# Reading a minibinder's interface with a lipocalin-like protein

The surface this minibinder covers is mostly β-strand, bordered by loops and helical segments, and mixes oily, polar and acidic side chains. It belongs to a lipocalin-like domain-containing protein from Cytophagales. Nothing here is measured: structures and binding effects alike are computational predictions.

Target sequence: MKTLRFPLYLALGAAALLSSCKKDKDKDEVKPKTKTELLTDKSWMMTAQTITPGLRTSSGEVVTDLYAQMDACDQDDLLQFAKPDGYTLNEGATKCNPNGPQSYPGTWSFGSNESTLTLKLGNQDPNTYTVQEISDNTMRLTESGTSGGTSYTITYTFSKR

Starting binder, 93 residues: MKLIIIYIDSNPDGLVPGQKPPTFEQFKELRRKSLEAAGKPETFTDEELREFYDRLYKNPGEISEDELKEIFPSLIQVFNLKGRRYYILDLSA

Here is the predicted structure of the unmutated complex.
């Protein structure tokens, strides 16, 4: 089946739209999805988490891959977003605590012309991330901070499920 | 040879994106691994470990770096990212 996302380009022949009172529009044109539509149309599962610069162990090893450090029961968690602001952290196929809830409700919001995403889960303080990418198949978020005089960035990568 | 990042917040279910605090059983396993990496024996009871877990994840309060290193002797670094503390455990040795 052909995708509905033929070239995601140009705000579409506007002249054709203005002159197309008879609904004879070119059916090959596809409007780009908004960031909200991309965020909310399916669930997201983490596929990578990296830290830059890398962390140095006591043996001198440099570690950048934080995703490999997660337990498998955390790796199948799903981030789910609903319009207008509903956020759900879903445990997915496996729960780390089998007696715990399957999901945890919260809220989401974009800020700064959709360059930031703020997530709030339950009664927690909200967390705000920089949006590096939200596309048809990939969401990439970052956060940064300083420790011991060094600036570190953590990058989270998700794919749709 | 693993690093474990523990994000600590006032609500243990609130690590995002795609992170949440460890369960108590995961916390005890992290404790065990940290002791093994540091070559130290277990010195706390389950009740004492539950108290630390509750302070760390369920009841907001300050846990000092010294207290955290007592629980996780393999602690190598604490990050402060936008008012959140991340704790890095060196389980490689």
């Amino acid at each position: 089946m052909k995708t509905l996302r033929f070239p995601l380009y140009l705000a579409l022949g506007a002249a054709a739209l203005l002159s197309s009172c008879k609904k004879d529009k070119d059916k090959d044109e596809v409007k780009p999805k908004t960031k909200t539509e991309l965020l909310t149309d399916k669930s997201w599962m983490m596929t990578a988490q990296t830290i830059t610069p890398g962390l140095r162990t006591s043996s001198g090893e440099v570690v950048t891959d934080l995703y490999a450090q997660m337990d498998a029961c955390d790796q199948d968690d799903l981030l789910q977003f609903a319009k207008p602001d509903g956020y759900t952290l879903n445990e997915g196929a496996t729960k780390c605590n089998p007696n715990g809830p399957q999901s945890y409700p919260g809220t989401w919001s974009f800020g700064s012309n959709e360059s930031t995403l703020t997530l709030k889960l339950g009664n927690q303080d909200p967390n705000t991330y920089t949006v590096q990418e939200i596309s048809d198949n990939t969401m990439r978020l970052t956060e940064s901070g300083t420790s011991g005089g060094t600036s570190y960035t953590i990058t989270y990568t998700f794919s749709k499920r | 040879m693993k690093l474990i990042i523990i994000y600590i917040d006032s609500n243990p279910d609130g690590l995002v994106p795609g992170q949440k605090p460890p369960t108590f059983e995961q916390f005890k396993e992290l404790r065990r691994k940290s002791l093994e990496a540091a070559g130290k024996p277990e010195t706390f009871t389950d009740e004492e470990l539950r108290e630390f877990y509750d302070r760390l994840y369920k009841n907001p309060g300050e846990i000092s770096e010294d207290e955290l290193k007592e629980i996780f002797p393999s602690l190598i670094q604490v990050f402060n990212l936008k008012g959140r503390r991340y704790y890095i455990l060196d389980l490689s040795a």

All substitutions are in the binder. Each mutant is built on the working design, the best so far, which changes only when a mutant beats it.

## Mutant 1

How does p.Met1Phe + p.Tyr7Trp + p.Tyr86Phe affect binding compared with the working design?

Prediction: It probably matches it. Phe1 rests on target Glu61 and Val63, while Trp7 only brushes the surface. Phe86 lacks the hydroxyl that bonded to target Glu143, suggesting that this bond is dispensable.

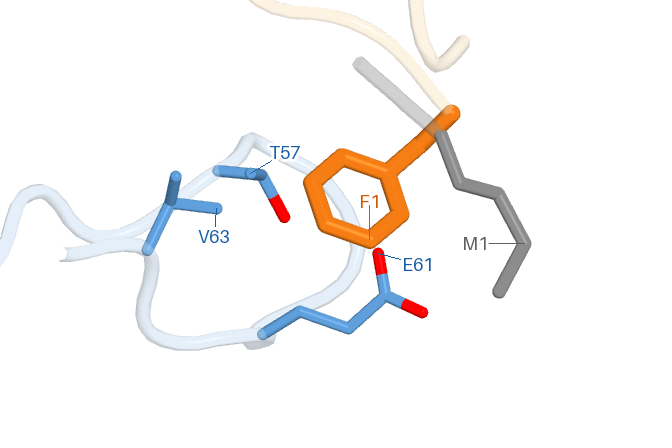
The p.Met1Phe substitution beside target Thr57, Glu61 and Val63, with the old side chain gray, the new one orange and target residues blue. In every panel, a dashed line is a polar contact in that particular model; the text follows the consensus of the predictions, so the two can differ.

## Mutant 2

How does p.Leu3Phe + p.Lys20Arg + p.Phe79Leu + p.Asn80Pro fare?

Prediction: About equally, in a shifted pose. Arg20 stays positive, keeping salt bridges to target Asp77 and Glu91 but not Asp74. Leu79 trades target Ile51, Leu55 and Ser147 for Tyr152, and Pro80 lies against target Thr146 and Ser147.

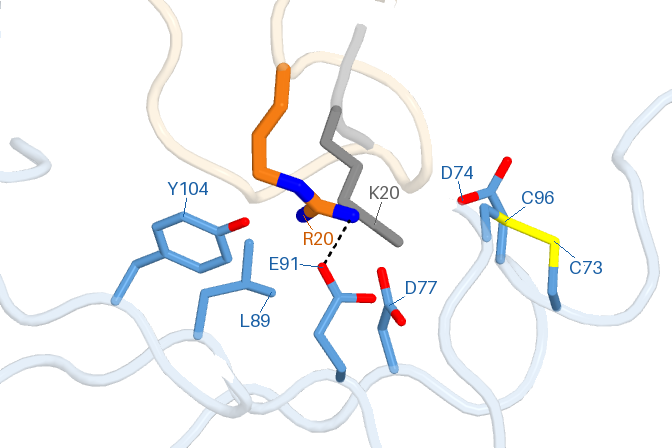
The p.Lys20Arg substitution near target Asp74, Asp77 and Glu91.

## Mutant 3

Does p.Asp9Ser + p.Val16Pro + p.Lys20Asp make the binder less sticky?

Prediction: No, it should be about equally sticky. The pose shifts, and position 16 moves from target Tyr87 and Leu119 to Leu121 and Gln124. Charge reversal at 20 removes its salt bridges, so these appear expendable here.

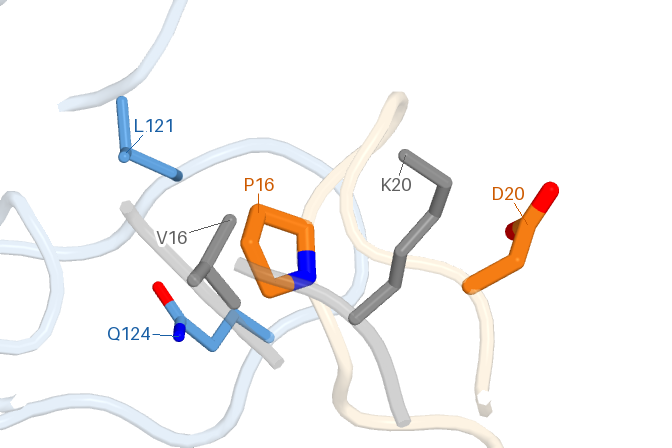
The p.Val16Pro and p.Lys20Asp substitutions with target Leu121 and Gln124, the old binder laid onto the new pose.

## Mutant 4

What effect does p.Val16Trp + p.Thr23Val have?

Prediction: It probably ties with the working design. Bulky Trp16 meets target Tyr156 instead of Tyr87 and Leu119, and Val23 keeps target Asn97 but loses Cys96. Position 16 seems tolerant of size.

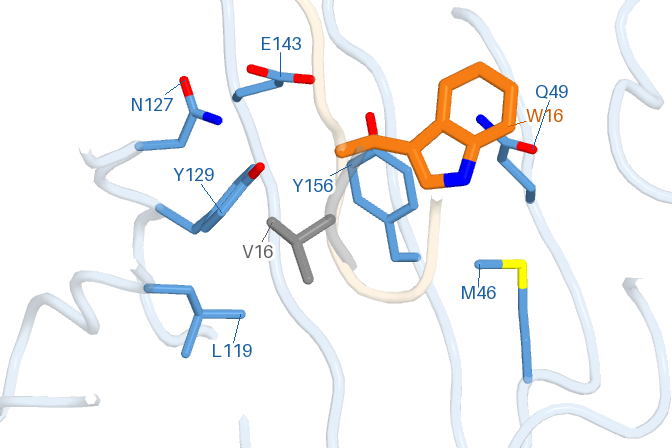
The p.Val16Trp substitution among target Leu119, Tyr129 and Tyr156.

## Mutant 5

How does p.Asn11Tyr + p.Arg84Ser + p.Asp90Ser do?

Prediction: Far worse, with no reliable placement on the target. Previously, Asn11 touched target Gln124, Asp90 hydrogen-bonded to target Ser58, and Arg84 engaged target Asn127 and Glu143. Serine cannot replace that arginine's salt bridge, though any of these changes could be responsible.

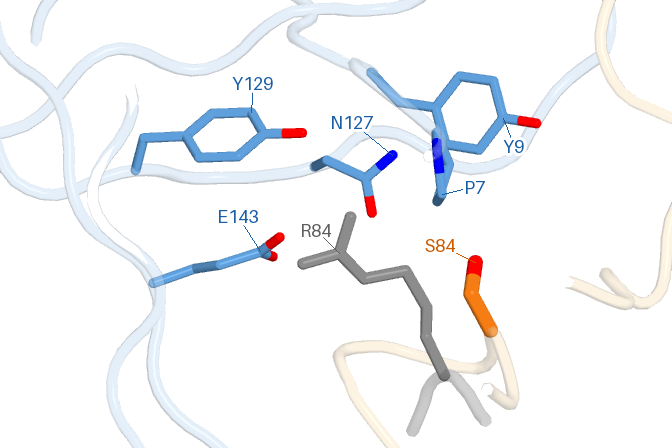
The p.Arg84Ser substitution near target Asn127, Tyr129 and Glu143.

## Mutant 6

Is the binder less sticky with p.Ile4Asp + p.Arg84Ile?

Prediction: Yes, it is expected to be much less sticky, and its pose is uncertain. Asp4 puts charge where isoleucine lay against target Gln69. Another setback on replacing Arg84 suggests that its pairing with target Glu143 matters, without isolating it.

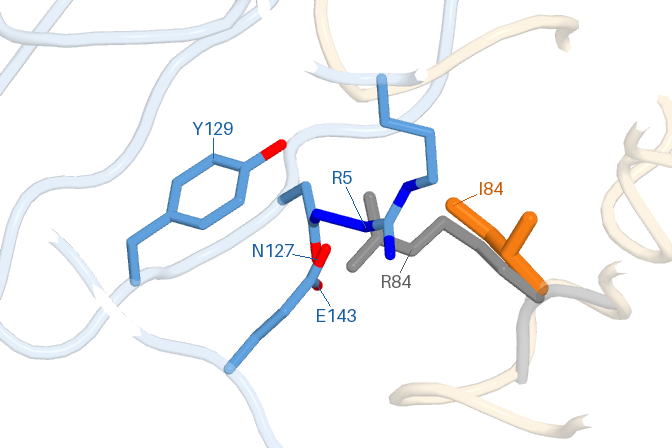
The p.Arg84Ile substitution near target Asn127, Tyr129 and Glu143.

## Mutant 7

How does p.Ile4Phe + p.Gly14Glu compare with the working design?

Prediction: It probably underperforms, and no dependable pose emerges. Gly14 grazed target Leu121 and Asn127, and its loop may need glycine's flexibility or small size. Phe4 might also fit poorly against target Gln69.

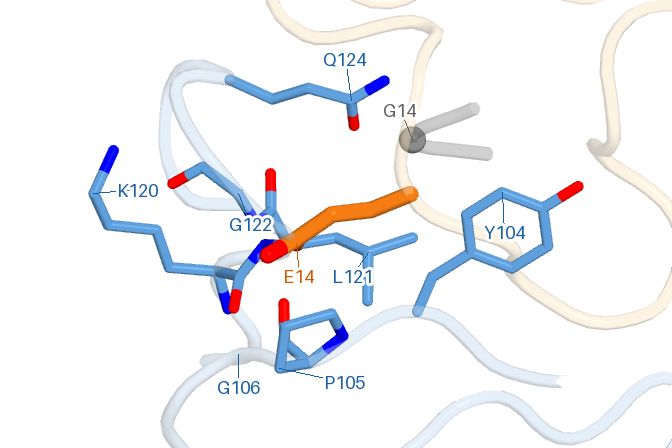
The p.Gly14Glu substitution near target Tyr104, Leu121 and Gln124, the mutant laid onto the earlier pose.

## Mutant 8

How does p.Lys2Arg + p.Lys20Tyr + p.Ala93Glu fare?

Prediction: Much the same, although the pose shifts. Arg2 loosens its contact with target Gln69, and neither Tyr20 nor Glu93 settles against the target. Again, losing the Lys20 salt bridges carries no evident net cost.

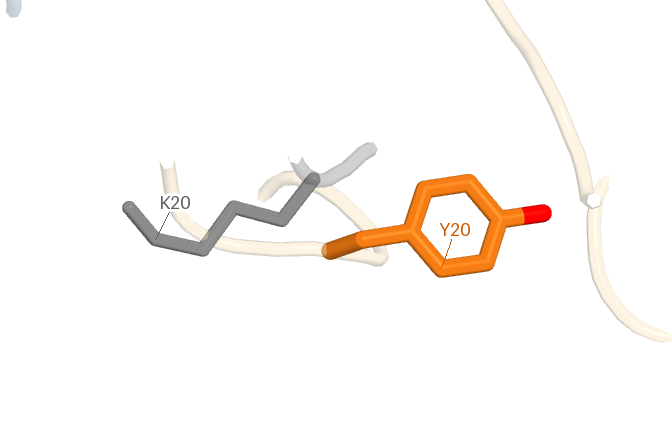
The p.Lys20Tyr substitution, the old binder laid onto the new pose, with no target residue close enough to draw.

## Mutant 9

Does p.Leu3Ile + p.Gln19Gly + p.Phe79Gln + p.Tyr86Met reduce stickiness?

Prediction: No, the modelled binder is far stickier, and it becomes the working design. Gln79 hydrogen-bonds to the backbone of target Thr146, which phenylalanine's side chain cannot do. Met86 trades a bond to target Glu143 for oily contact with Ile154. Ile3 and Gly19 largely let go of the target.

The pose shifts too. Binder Asn11 and Asp13 bond to target Asn127, and binder Leu15 replaces Pro17 against target Tyr129, Tyr156 and Phe158. This reseated loop may explain the gain, but no single substitution can be credited.

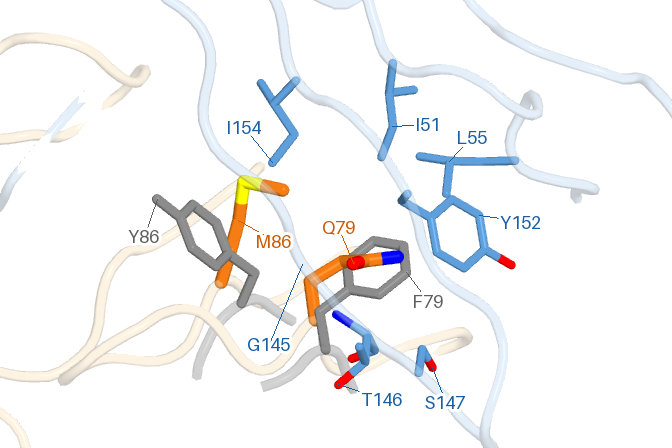
The p.Phe79Gln and p.Tyr86Met substitutions near target Ile51, Thr146, Tyr152 and Ile154.

## Mutant 10

How does p.Asn11Ala + p.Gln79Phe + p.Met86Tyr affect binding?

Prediction: It probably falls far short of the working design. Ala11 lacks the amide that bonded to target Asp125 and Asn127. Phe79 packs more widely, yet positions 79 and 80 lose their side-chain bonds to target Thr146. The extra packing apparently cannot compensate.

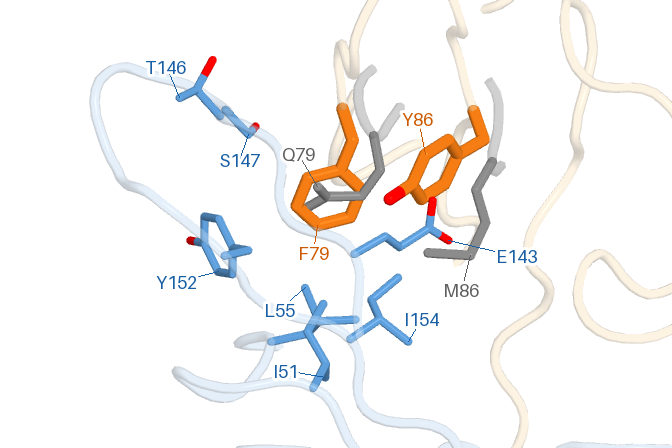
The p.Gln79Phe and p.Met86Tyr substitutions near target Leu55, Thr146 and Ile154.

## Mutant 11

How does p.Leu15Tyr + p.Ile76Trp + p.Gln79His + p.Leu81Tyr do?

Prediction: Far worse, in a different pose. Tyr15 leaves the target's aromatic cluster, Tyr81 leaves target Glu143, and His79 loses target Thr146, while Trp76 reaches target Tyr152. The added rings may be too bulky for the previous arrangement.

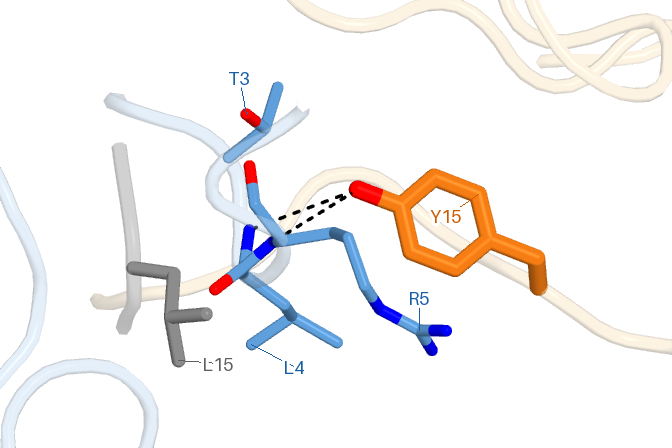
The p.Leu15Tyr substitution near target Thr3, Leu4 and Arg5, the old binder laid onto the new pose.

## Mutant 12

With p.Ile3Leu + p.Pro22Met, is the binder less sticky?

Prediction: Yes, probably less sticky. Leu3 regains target Thr57 and Val63, and position 22 stays off the surface. Binder Asn80 loses its side-chain bond to target Thr146, but the contacts give no clear explanation.

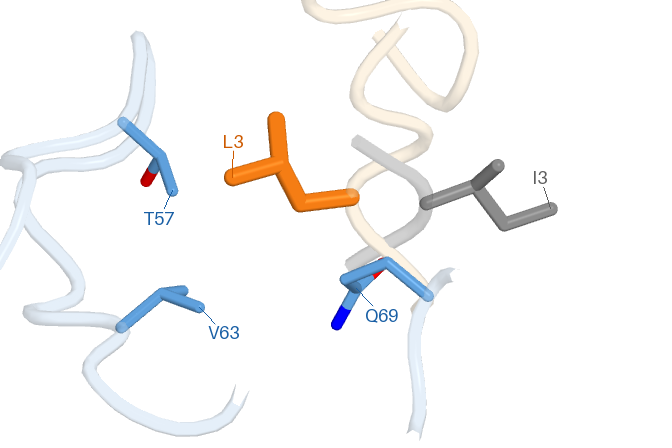
The p.Ile3Leu substitution near target Thr57, Val63 and Gln69.

## Mutant 13

What does p.Gly14Val + p.Gln77Leu do to binding?

Prediction: It probably underperforms by a wide margin, with no trustworthy pose. Branched valine may crowd the spot where Gly14 skimmed target Leu79, Tyr87 and Leu89. Leu77 also removes a polar group beside target Ser147.

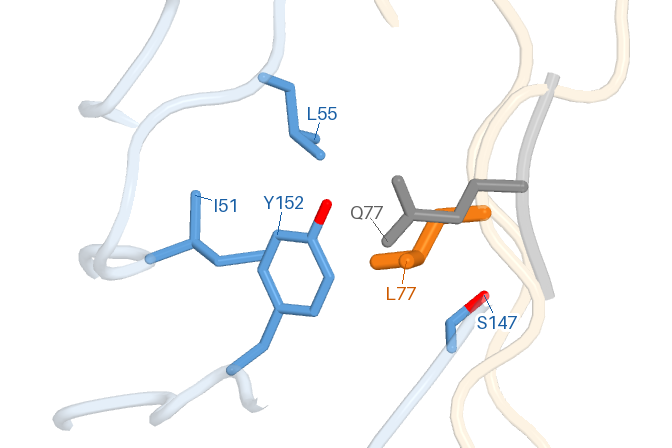
The p.Gln77Leu substitution near target Ser147 and Tyr152.

## Mutant 14

How does p.Pro12Tyr + p.Asn80Phe fare?

Prediction: Far worse. Phe80 loses asparagine's backbone and side-chain bonds to target Thr146, and binder Val78 detaches from target Ser147, suggesting that the paired strands peel apart. Tyr12 gives up proline's light contact with target Leu121 and Gln124.

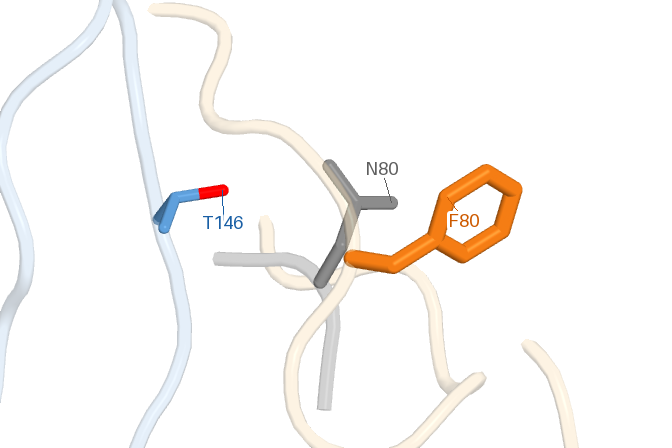
The p.Asn80Phe substitution beside target Thr146.

## Mutant 15

Does p.Ile6Val + p.Asn11Ile + p.Gln77Glu lower stickiness?

Prediction: Yes, it is expected to. The pose shifts, Ile11 loses asparagine's bonds to target Asp125 and Asn127, and binder Asp13 loses target Tyr87 and Tyr129. Glu77 only grazes target Ser147. As with alanine, a nonpolar residue at 11 may unsettle the loop.

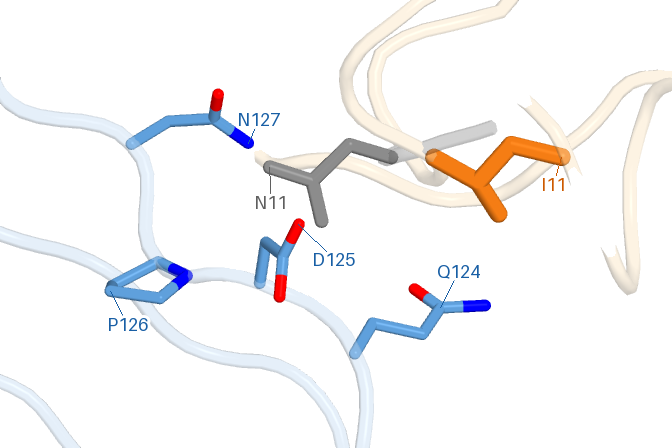
The p.Asn11Ile substitution near target Gln124, Asp125 and Asn127.

## Mutant 16

How does p.Leu15Arg + p.Ile76Asn + p.Asp90Leu compare with the working design?

Prediction: It probably trails far behind, and its placement is unresolved. Arg15 would bring charge into the aromatic cluster, where burying it is likely costly. Leu90 cannot reproduce aspartate's hydrogen bonds to target Ser58, so the blame may be shared.

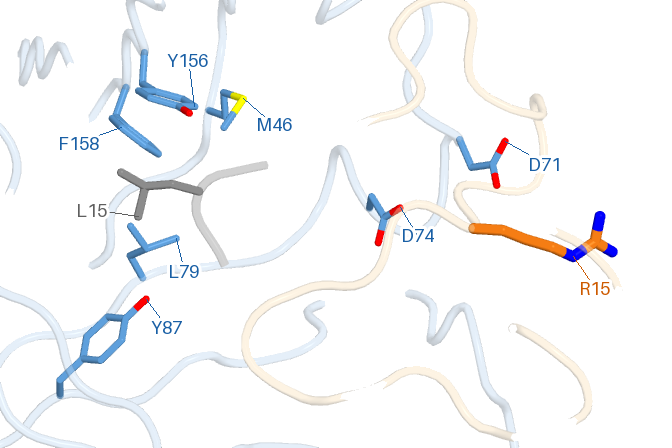
The p.Leu15Arg substitution near target Leu79, Tyr156 and Phe158, the mutant laid onto the earlier pose.

## Mutant 17

How does p.Ser10Glu + p.Gln77Asn + p.Gln79Ile do?

Prediction: Better, and it becomes the working design. The shorter Asn77 hydrogen-bonds to target Ser147, where glutamine only packed. Ile79 sits against target Gly145 and Tyr152, so glutamine's bond to Thr146 appears replaceable. Glu10 has no lasting contact.

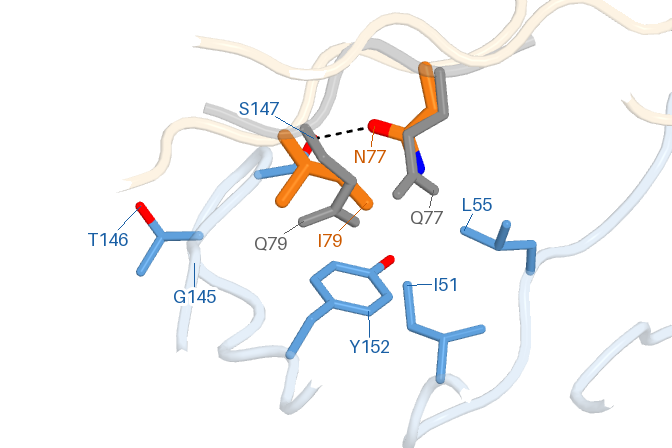
The p.Gln79Ile and p.Gln77Asn substitutions near target Gly145, Ser147 and Tyr152.

## Mutant 18

Is the binder less sticky with p.Ile3Leu + p.Tyr7Thr?

Prediction: No, it is computed to be stickier, and both substitutions are kept. Position 3 leaves target Glu61 and just brushes Gln69, while Thr7 abandons tyrosine's contacts with target Gln49 and Leu66. The contacts do not explain the gain. Leu3 also appears in a losing mutant, so its own effect is unclear.

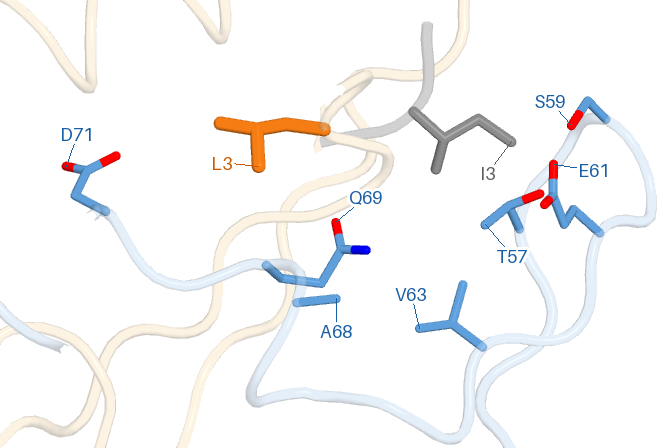
The p.Ile3Leu substitution near target Glu61, Val63 and Gln69.

## What the target wants

Mutant 18 is the best design overall, predicted to bind far better than the start, with a confidently modelled interface. It carries p.Tyr7Thr + p.Ser10Glu + p.Gln19Gly + p.Gln77Asn + p.Phe79Ile + p.Tyr86Met.

Final sequence: MKLIIITIDENPDGLVPGGKPPTFEQFKELRRKSLEAAGKPETFTDEELREFYDRLYKNPGEISEDELKEIFPSLINVINLKGRRMYILDLSA

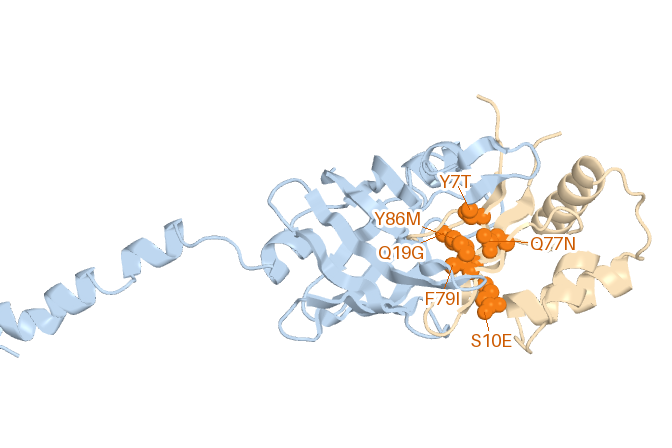
The final complex, target pale blue and binder pale orange, with side chains that differ from the start as orange spheres.

Every mutant combines substitutions, so individual preferences remain inferences. In the binder's loop, the predictions favor an aliphatic Leu15 against target Tyr129, Tyr156 and Phe158. They also favor hydrogen-bonding Asn11 and Asp13 near target Asn127, and a small Gly14.

Along target Gly145 to Ser147, they favor a binder strand with short amides at 77 and 80 and isoleucine at 79. Nearby, positive Arg84 pairs with target Glu143, flexible Met86 covers target Ile154, and Asp90 bonds to target Ser58. Binder Lys20 meets an acidic patch but seems replaceable, at least in the starting design.

The predictions argue against charge or an aromatic ring at binder position 15, side chains at 14, nonpolar residues at 11, bulk at 80, and replacing Ile4, Arg84 or Asp90.